Mutational analysis of a minibinder against a minor tail protein gp31 C-terminal domain-containing protein

The starting design was a 93-residue minibinder that sat with its N-terminal segment along a strand of the target and its first helix across the adjoining surface. The target was a minor tail protein gp31 C-terminal domain-containing protein from Paracoccaceae, possibly a single domain of it. All structures and changes in binding were computed, not measured.

Target sequence: MPISQTTITGSVKTPGNLDAAITGITFTLTKSDYEAGEIIAKNTVNGAVIEADGDFSVTLWPNDKGMNGDSKYKMKFTFGDGSTVDLAEIYVKHSDTPKTIEDVALETKLAGALKGYTAVVLTQAEYDALATKSPTTAYILKGV

Starting sequence: QLYIRPEGPDVELSHEEYNWLIDLADKVKDEVAEKLDKEYEEDEEEEEEDRWNLIKSMTIKVKKEGDHLLAEVFVKDKKGYRPVYTESLPPAR

This is the structural model for those sequences.
């Protein structure tokens, strides 16, 4: 049986808005976990760089599906000159629709600040469309 | 992404047993990497591909023997699947 998956997309520019595109992006699971009898082993997942302007896509096993629930992903960018940039860790929540890396990063930051609540970033329309709303989830509405 | 479903009779395992198997899988990954470093001292590109192929072939077979859990970890090389680790977990108190 396949494991759960969440697709993340984004675009990366260098500091100061220079148009240096990334050539690679990796996501390394920080700790092994398990979901529904599947052991998810620590490993590095390569993202797909889509366009010259630094667009990327990656599909990751979502950390909130783990029975231990204490894993994250370390992100690393690679540029054309071979240099790399280590980024902050992200916590990936399961979603059936693609999420932007910005939304995932915001959710990660807010979860730590909201102490004991899960954070979800979504539009007003998406919030209204939820069939049920969790009493332990902080729903953070973003602009259209 | 690397994921493994433990195989064997009576495969309903406890949370503690899954975490023990996770530790075994992590140990095997480290041991595979160490052995390949000795085999491919000067060819990092070929070593990396061979390491990935071995690690993604990892399977775990479990069996409850009396009051112990027996785990056996296998990898696949050119000659087929071979065991690389065997350990038992004593019962919780």
């Amino acid at each position: 049986m396949p494991i759960s998956q969440t697709t993340i997309t984004g675009s990366v520019k260098t500091p100061g808005n220079l148009d240096a595109a990334i050539t690679g992006i990796t996501f390394t699971l920080t700790k092994s976990d398990y979901e529904a009898g599947e052991i998810i082993a620590k490993n590095t997942v390569n993202g797909a760089v889509i366009e010259a302007d630094g667009d990327f896509s990656v599909t990751l096993w979502p950390n909130d599906k783990g029975m231990n629930g204490d894993s994250k992903y370390k992100m690393k960018f690679t540029f054309g000159d071979g240099s790399t940039v280590d980024l902050a860790e992200i916590y990936v929540k399961h979603s059936d629709t693609p999420k932007t890396i910005e939304d995932v990063a915001l959710e990660t930051k807010l979860a730590g600040a909201l102490k004991g609540y899960t954070a979800v970033v979504l539009t007003q329309a998406e919030y209204d469309a939820l069939a049920t709303k969790s009493p332990t989830t902080a729903y953070i509405l973003k602009g259209v | 992404q690397l994921y493994i479903r433990p195989e064997g009779p009576d495969v309903e395992l406890s949370h503690e047993e899954y975490n023990w198997l996770i530790d075994l899988a992590d140990k095997v990954k480290d041991e595979v990497a160490e052995k390949l470093d000795k085999e491919y001292e000067e060819d990092e590109e070929e070593e990396e591909e061979d390491r990935w192929n071995l690690i993604k072939s990892m399977t775990i077979k479990v069996k409850k023997e009396g009051d112990h859990l027996l785990a056996e970890v296998f990898v696949k090389d050119k000659k087929g699947y071979r065991p690389v680790y065997t350990e038992s977990l004593p019962p919780a108190r």

The backbones of binder L2 and I4 paired with target A41 and I39, respectively. Binder Q1 hydrogen-bonded to target Y73 and the W61 backbone, while binder R5 formed a salt bridge with target E38. From the first helix, H15, Y18 and I22 gathered around target Y34, and binder N19 and D26 hydrogen-bonded to target N68 and S32. All mutations below were in the binder.

When L2G+Y3R+I4V was introduced, the predicted complex was far weaker than that of the starting design. Binder L2 had rested against target A41 and N43, and binder Y3 against target I3, E38 and I40. The variant could not be placed reliably, so its new contacts were unknown.

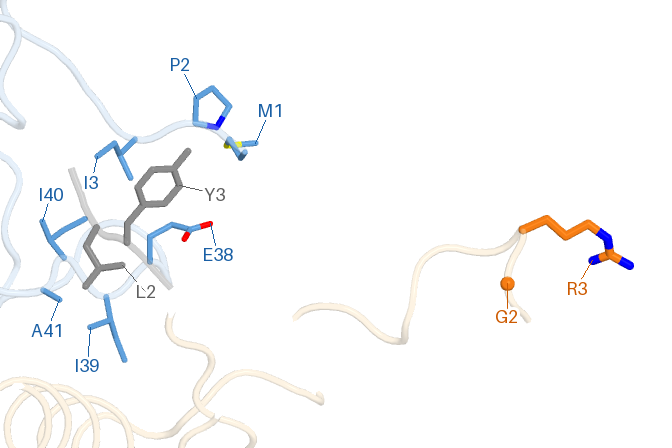
Y3R and L2G laid onto the earlier pose near target I3, E38 and A41, with old side chains gray, new ones orange and target residues blue. These views use one predicted model apiece and draw its polar contacts as dashes; only those that persist from model to model count as bonds in the text.

The Q1N+Y3Q+R5F+Y18D design was predicted to be highly detrimental to binding. No dependable pose emerged. Phenylalanine could not retain the salt bridge to target E38, and aspartate offered no ring to lay against target Y34, though neither loss was tested alone.

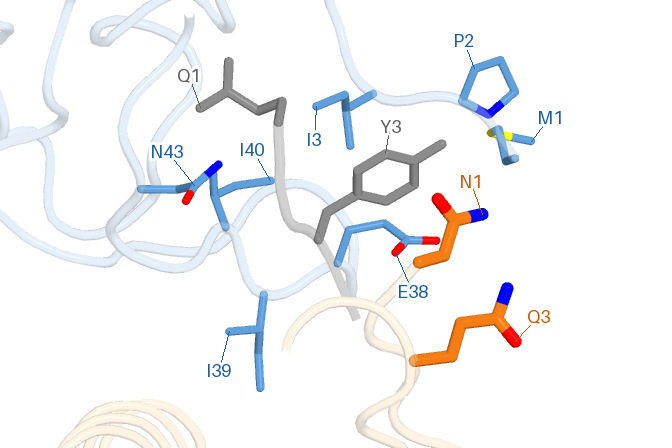
Q1N and Y3Q superimposed on the earlier pose beside target I3, E38 and I40.

In the model, R5K+L21P+I22F+D26N rendered the binder much less sticky toward the target. Binder I22 had nestled among target S32, D33, Y34 and I39. A ring may have crowded that site, and proline may have disrupted the helix, but the variant's placement was too uncertain to tell.

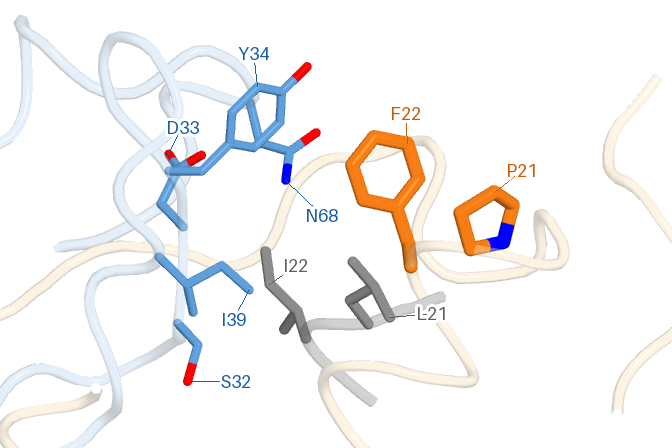
I22F and L21P overlaid on the earlier pose near target S32, Y34 and I39.

Carrying Q1V+I4M+Y18W+W52N, the binder was predicted to bind worse than the running best. Valine at position 1 still touched target W61 but lost the hydrogen bonds to it and to target Y73, and position 52 lost contact with target N43. The new methionine and tryptophan both added packing against target I39, apparently too little to compensate.

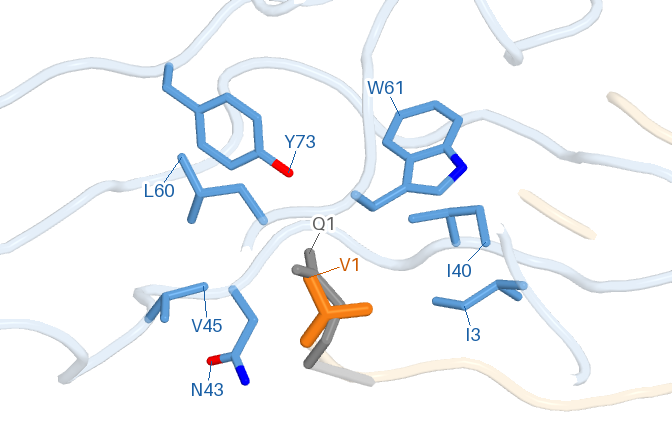
Q1V beside target I3, W61 and Y73.

The computed affinity conferred by L2N+Y3M+I4V+N19L fell far below that of the running best. The variant had no trustworthy binding position. Leucine could not reproduce the side-chain hydrogen bonding of binder N19, which had engaged target N68, and altered N-terminal packing may also have contributed.

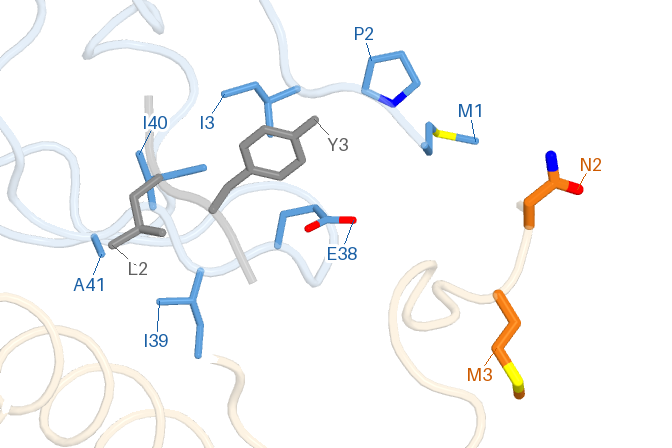
Y3M and L2N laid onto the earlier pose near target I3, I40 and A41.

I4W+P6Q+W52Y was expected to weaken binding. The tryptophan kept the backbone pairing and lay against target I39 and A41, but glutamine gave up the proline's contact with target I39, and tyrosine only grazed target N43. Binder R5 also lost hydrogen bonds to target A36 and E38, suggesting that the strand fitted less well.

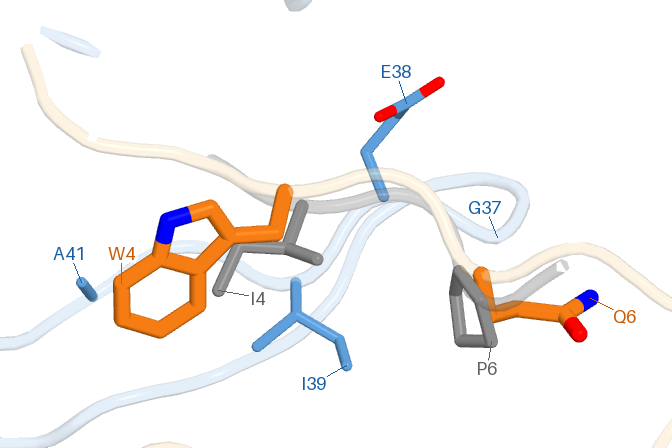
I4W and P6Q alongside target G37, E38, I39 and A41.

With Y3R+I4V+P6V introduced, the modelled complex was about as tight as before. Arginine exchanged the tyrosine's packing against target E38 and I40 for a salt bridge to E38, and both valines contacted target I39. Binder R5 again lost hydrogen bonds, so gains and losses may have cancelled. The starting design remained the running best.

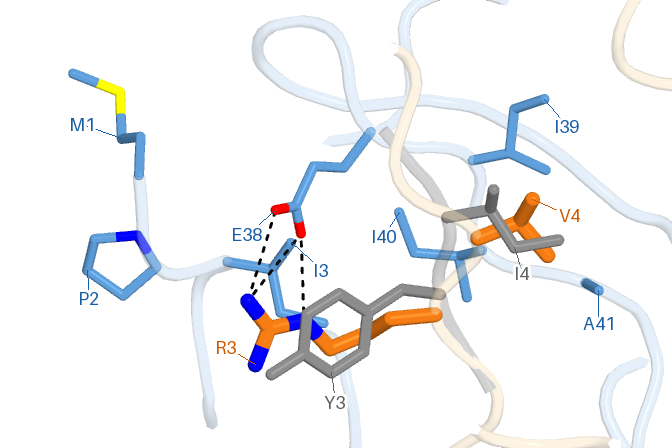
Y3R and I4V near target I3, E38, I39 and I40.

For Y18N+N19T+I60Y, the predicted effect was strongly detrimental. The mutations removed a ring that had covered target Y34 and G37, shortened the partner of target N68, and added bulk where binder I60 had only brushed target I39. Without a credible pose, these possible causes could not be separated.

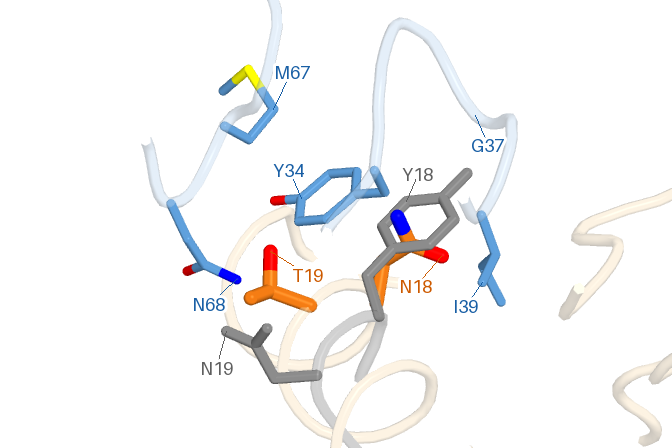
Y18N and N19T superimposed on the earlier pose beside target Y34, G37 and N68.

Q1D+R5A+D26E+I60V left the binder with much less predicted grip on the target. Its new contacts could not be established. Alanine removed the salt bridge to target E38, and aspartate may have been too short to bridge target W61 and Y73 as glutamine had.

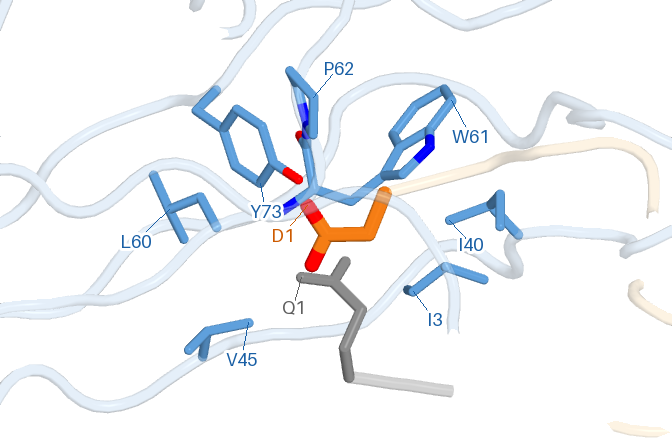
Q1D overlaid on the earlier pose near target V45, W61 and Y73.

With R5H+H15Q+L21Q+I22H, the modelled binder bound far worse than the running best. Binder H15 had lain against target Y34 and M67, and binder I22 against target Y34 and I39. No reliable arrangement was found, but polar residues at positions 21 and 22 plausibly suited this largely hydrophobic patch poorly.

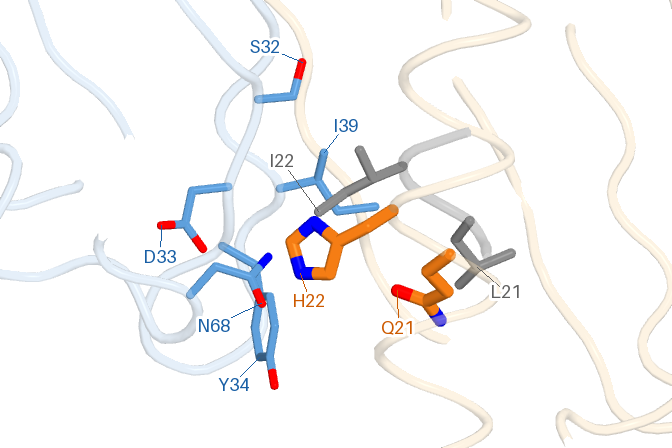
I22H and L21Q laid onto the earlier pose beside target D33, Y34 and I39.

The predicted affinity of Q1N+Y3H+P6D+Y18R trailed that of the running best by a wide margin. Charged residues replaced binder P6 and Y18, which had covered target I39 and Y34, respectively. Burying charge there would probably be costly, although the variant's position remained unresolved.

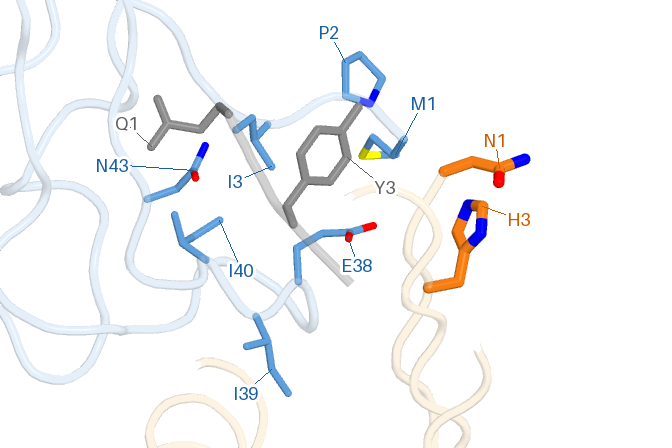
Q1N and Y3H superimposed on the earlier pose near target I3, E38 and I40.

The calculations suggested that I4L+H15F+Y18E+K29R greatly weakened binding. They gave no convincing pose. Phenylalanine lacked the ring nitrogens that let binder H15 hydrogen-bond to target Y34 and N68, and glutamate replaced a ring that had rested on the same tyrosine, so the helix may have lost its hold.

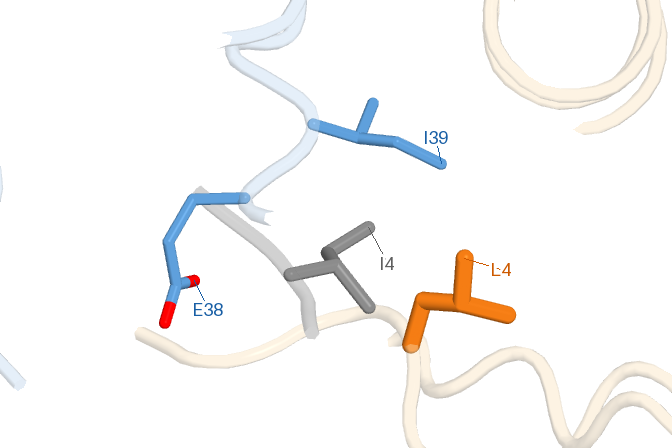
I4L overlaid on the earlier pose beside target E38 and I39.

When Y3K+P6S+H15F+L21E was introduced, the computed complex was far weaker. Binder Y3, P6 and H15 had covered a stretch including target I40, I39 and Y34. Disturbing the N-terminal segment and helix together may have been responsible, but no replacement contacts could be assigned.

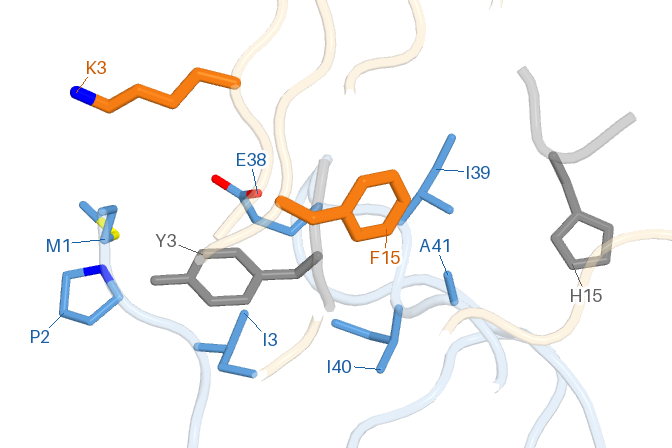
Y3K and H15F laid onto the earlier pose, with target I3, E38 and I40 drawn.

The I4V+P6V+K29L+W52Q design was predicted to be beneficial and became the running best. Binder V4 kept the pairing with target I39, while binder V6 packed against target Y34 and I39 and gained a backbone hydrogen bond to target G37. Valine favors strands and has the backbone NH that proline lacks, which may have helped. Binder Q1 gained contact with target I40 and V45, whereas positions 29 and 52 released target K42 and N43, and binder H15 lost its hydrogen bond to target Y34. Both valines had brought no net gain alongside Y3R, so they could not be given sole credit.

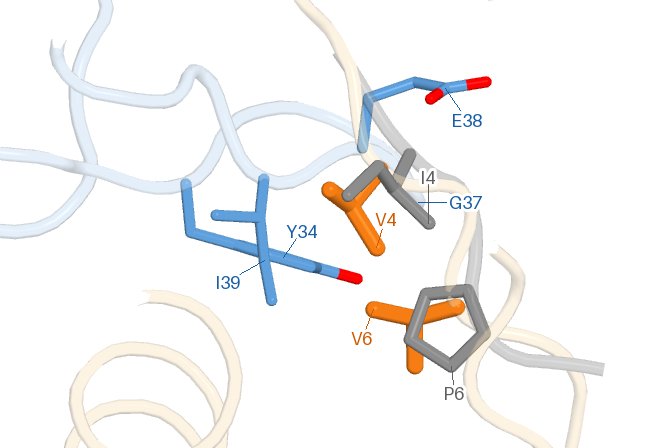
P6V and I4V alongside target Y34, G37, E38 and I39.

On this new background, L2M+L21V+I22V+L29M made the modelled binder far less sticky toward the target. Binder M2 reached target L29, N43, V45 and Y73, while binder Q1 lost its packing against target I40 and V45 and its hydrogen bond to target W61. The methionine may have displaced its neighbor. The smaller valine at position 22 also lost contact with target D33.

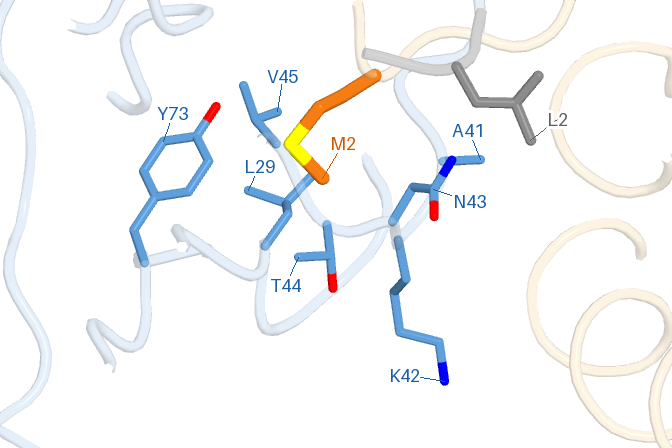
L2M among target L29, A41, N43, V45 and Y73.

Carrying L2R+Y3H+N19F, the binder was expected to bind much worse than the running best. It could not be positioned with any certainty. Arginine put a charge where leucine had met target A41 and N43, and phenylalanine offered no polar group to target N68; either could have contributed.

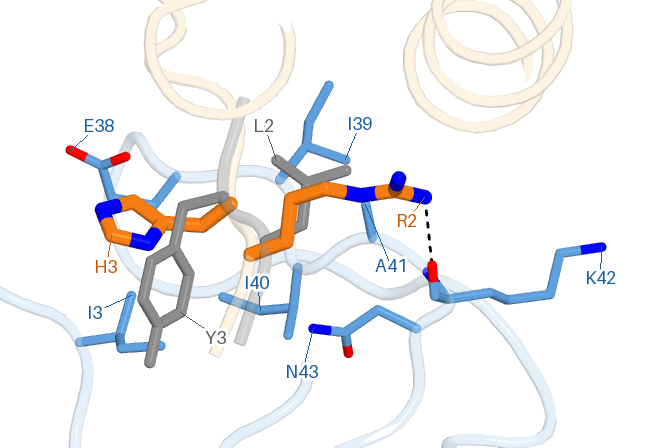
L2R and Y3H near target I3, I40, A41 and N43.

The predicted affinity conferred by L2G+K27R+D50H exceeded that of the running best, and these mutations were carried forward. None of the new residues held a persistent target contact, and position 2 gave up its bonds to target A41 and N43. Nearby, binder Y3 gained packing against target P2, binder V4 against target I39, and the binder V6 backbone bonded to target E38, while contacts with target I40 were lost. Glycine may have let the terminus resettle, but the contacts did not clearly explain the gain. L2G had also appeared in the much poorer first design, so any benefit probably depended on context.

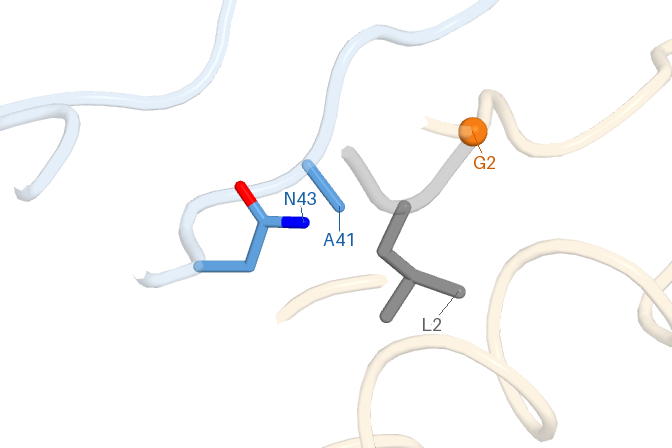
L2G beside target A41 and N43.

L21M+E48D+Q52V+I60M was predicted to weaken binding sharply. In the running best, binder E48 and Q52 both hydrogen-bonded to the backbone of target T44. The shorter aspartate and nonpolar valine may have broken that attachment, although no dependable pose was available to confirm it.

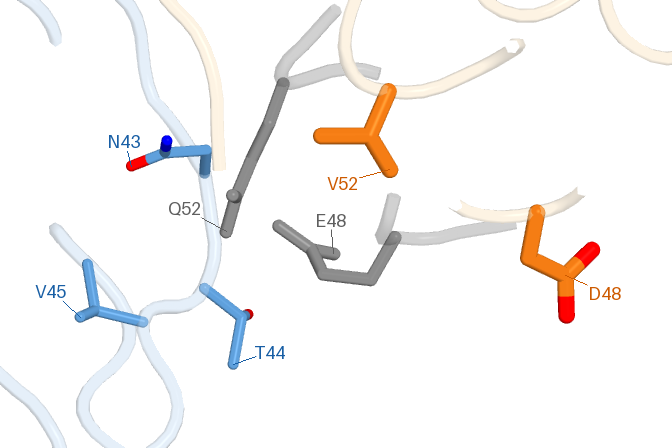
E48D and Q52V superimposed on the earlier pose near target N43, T44 and V45.

The best design overall carried L2G+I4V+P6V+K27R+K29L+D50H+W52Q. It was predicted to bind better than the starting design, and its interface was modelled with confidence.

Final sequence: QGYVRVEGPDVELSHEEYNWLIDLADRVLDEVAEKLDKEYEEDEEEEEEHRQNLIKSMTIKVKKEGDHLLAEVFVKDKKGYRPVYTESLPPAR

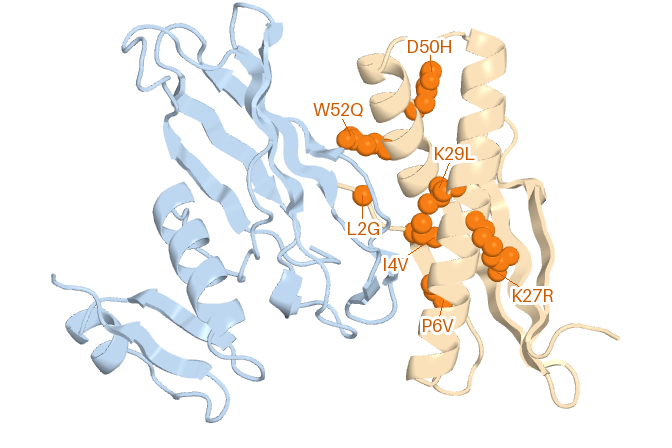
The whole final complex, with the target pale blue, the binder pale orange and side chains that differ from the start as orange spheres.

Because every design combined several mutations, preferences at single positions remained inferences. The predictions favored a binder strand paired with the target backbone at I39, with compact, β-branched valines at binder positions 4 and 6. Designs with leucine, methionine or tryptophan at position 4, or a polar residue at position 6, fared worse. The better designs kept glutamine at position 1 to reach target W61 and Y73, and tyrosine at position 3 against target I3, although arginine there was tolerated once. Position 2 could be glycine in a suitable background, and the original contacts of binder K29 and W52 were dispensable.

On the first helix, the predictions favored H15, an aromatic Y18 and a hydrophobic I22 around target Y34, flanked by binder N19 and D26 as polar partners for target N68 and S32. Every design that altered one of these binder residues, or binder L21, lost predicted affinity. On the second helix, the best design used the long polar side chains of E48, R51 and Q52 to reach the target backbone at K42 and T44, with binder I55 against target A41 and N43. The predictions argued against placing charge on the patch formed by target Y34 and I39, putting proline in the first helix, or replacing the hydrogen-bonding side chains at binder positions 1, 15 and 19 with nonpolar ones.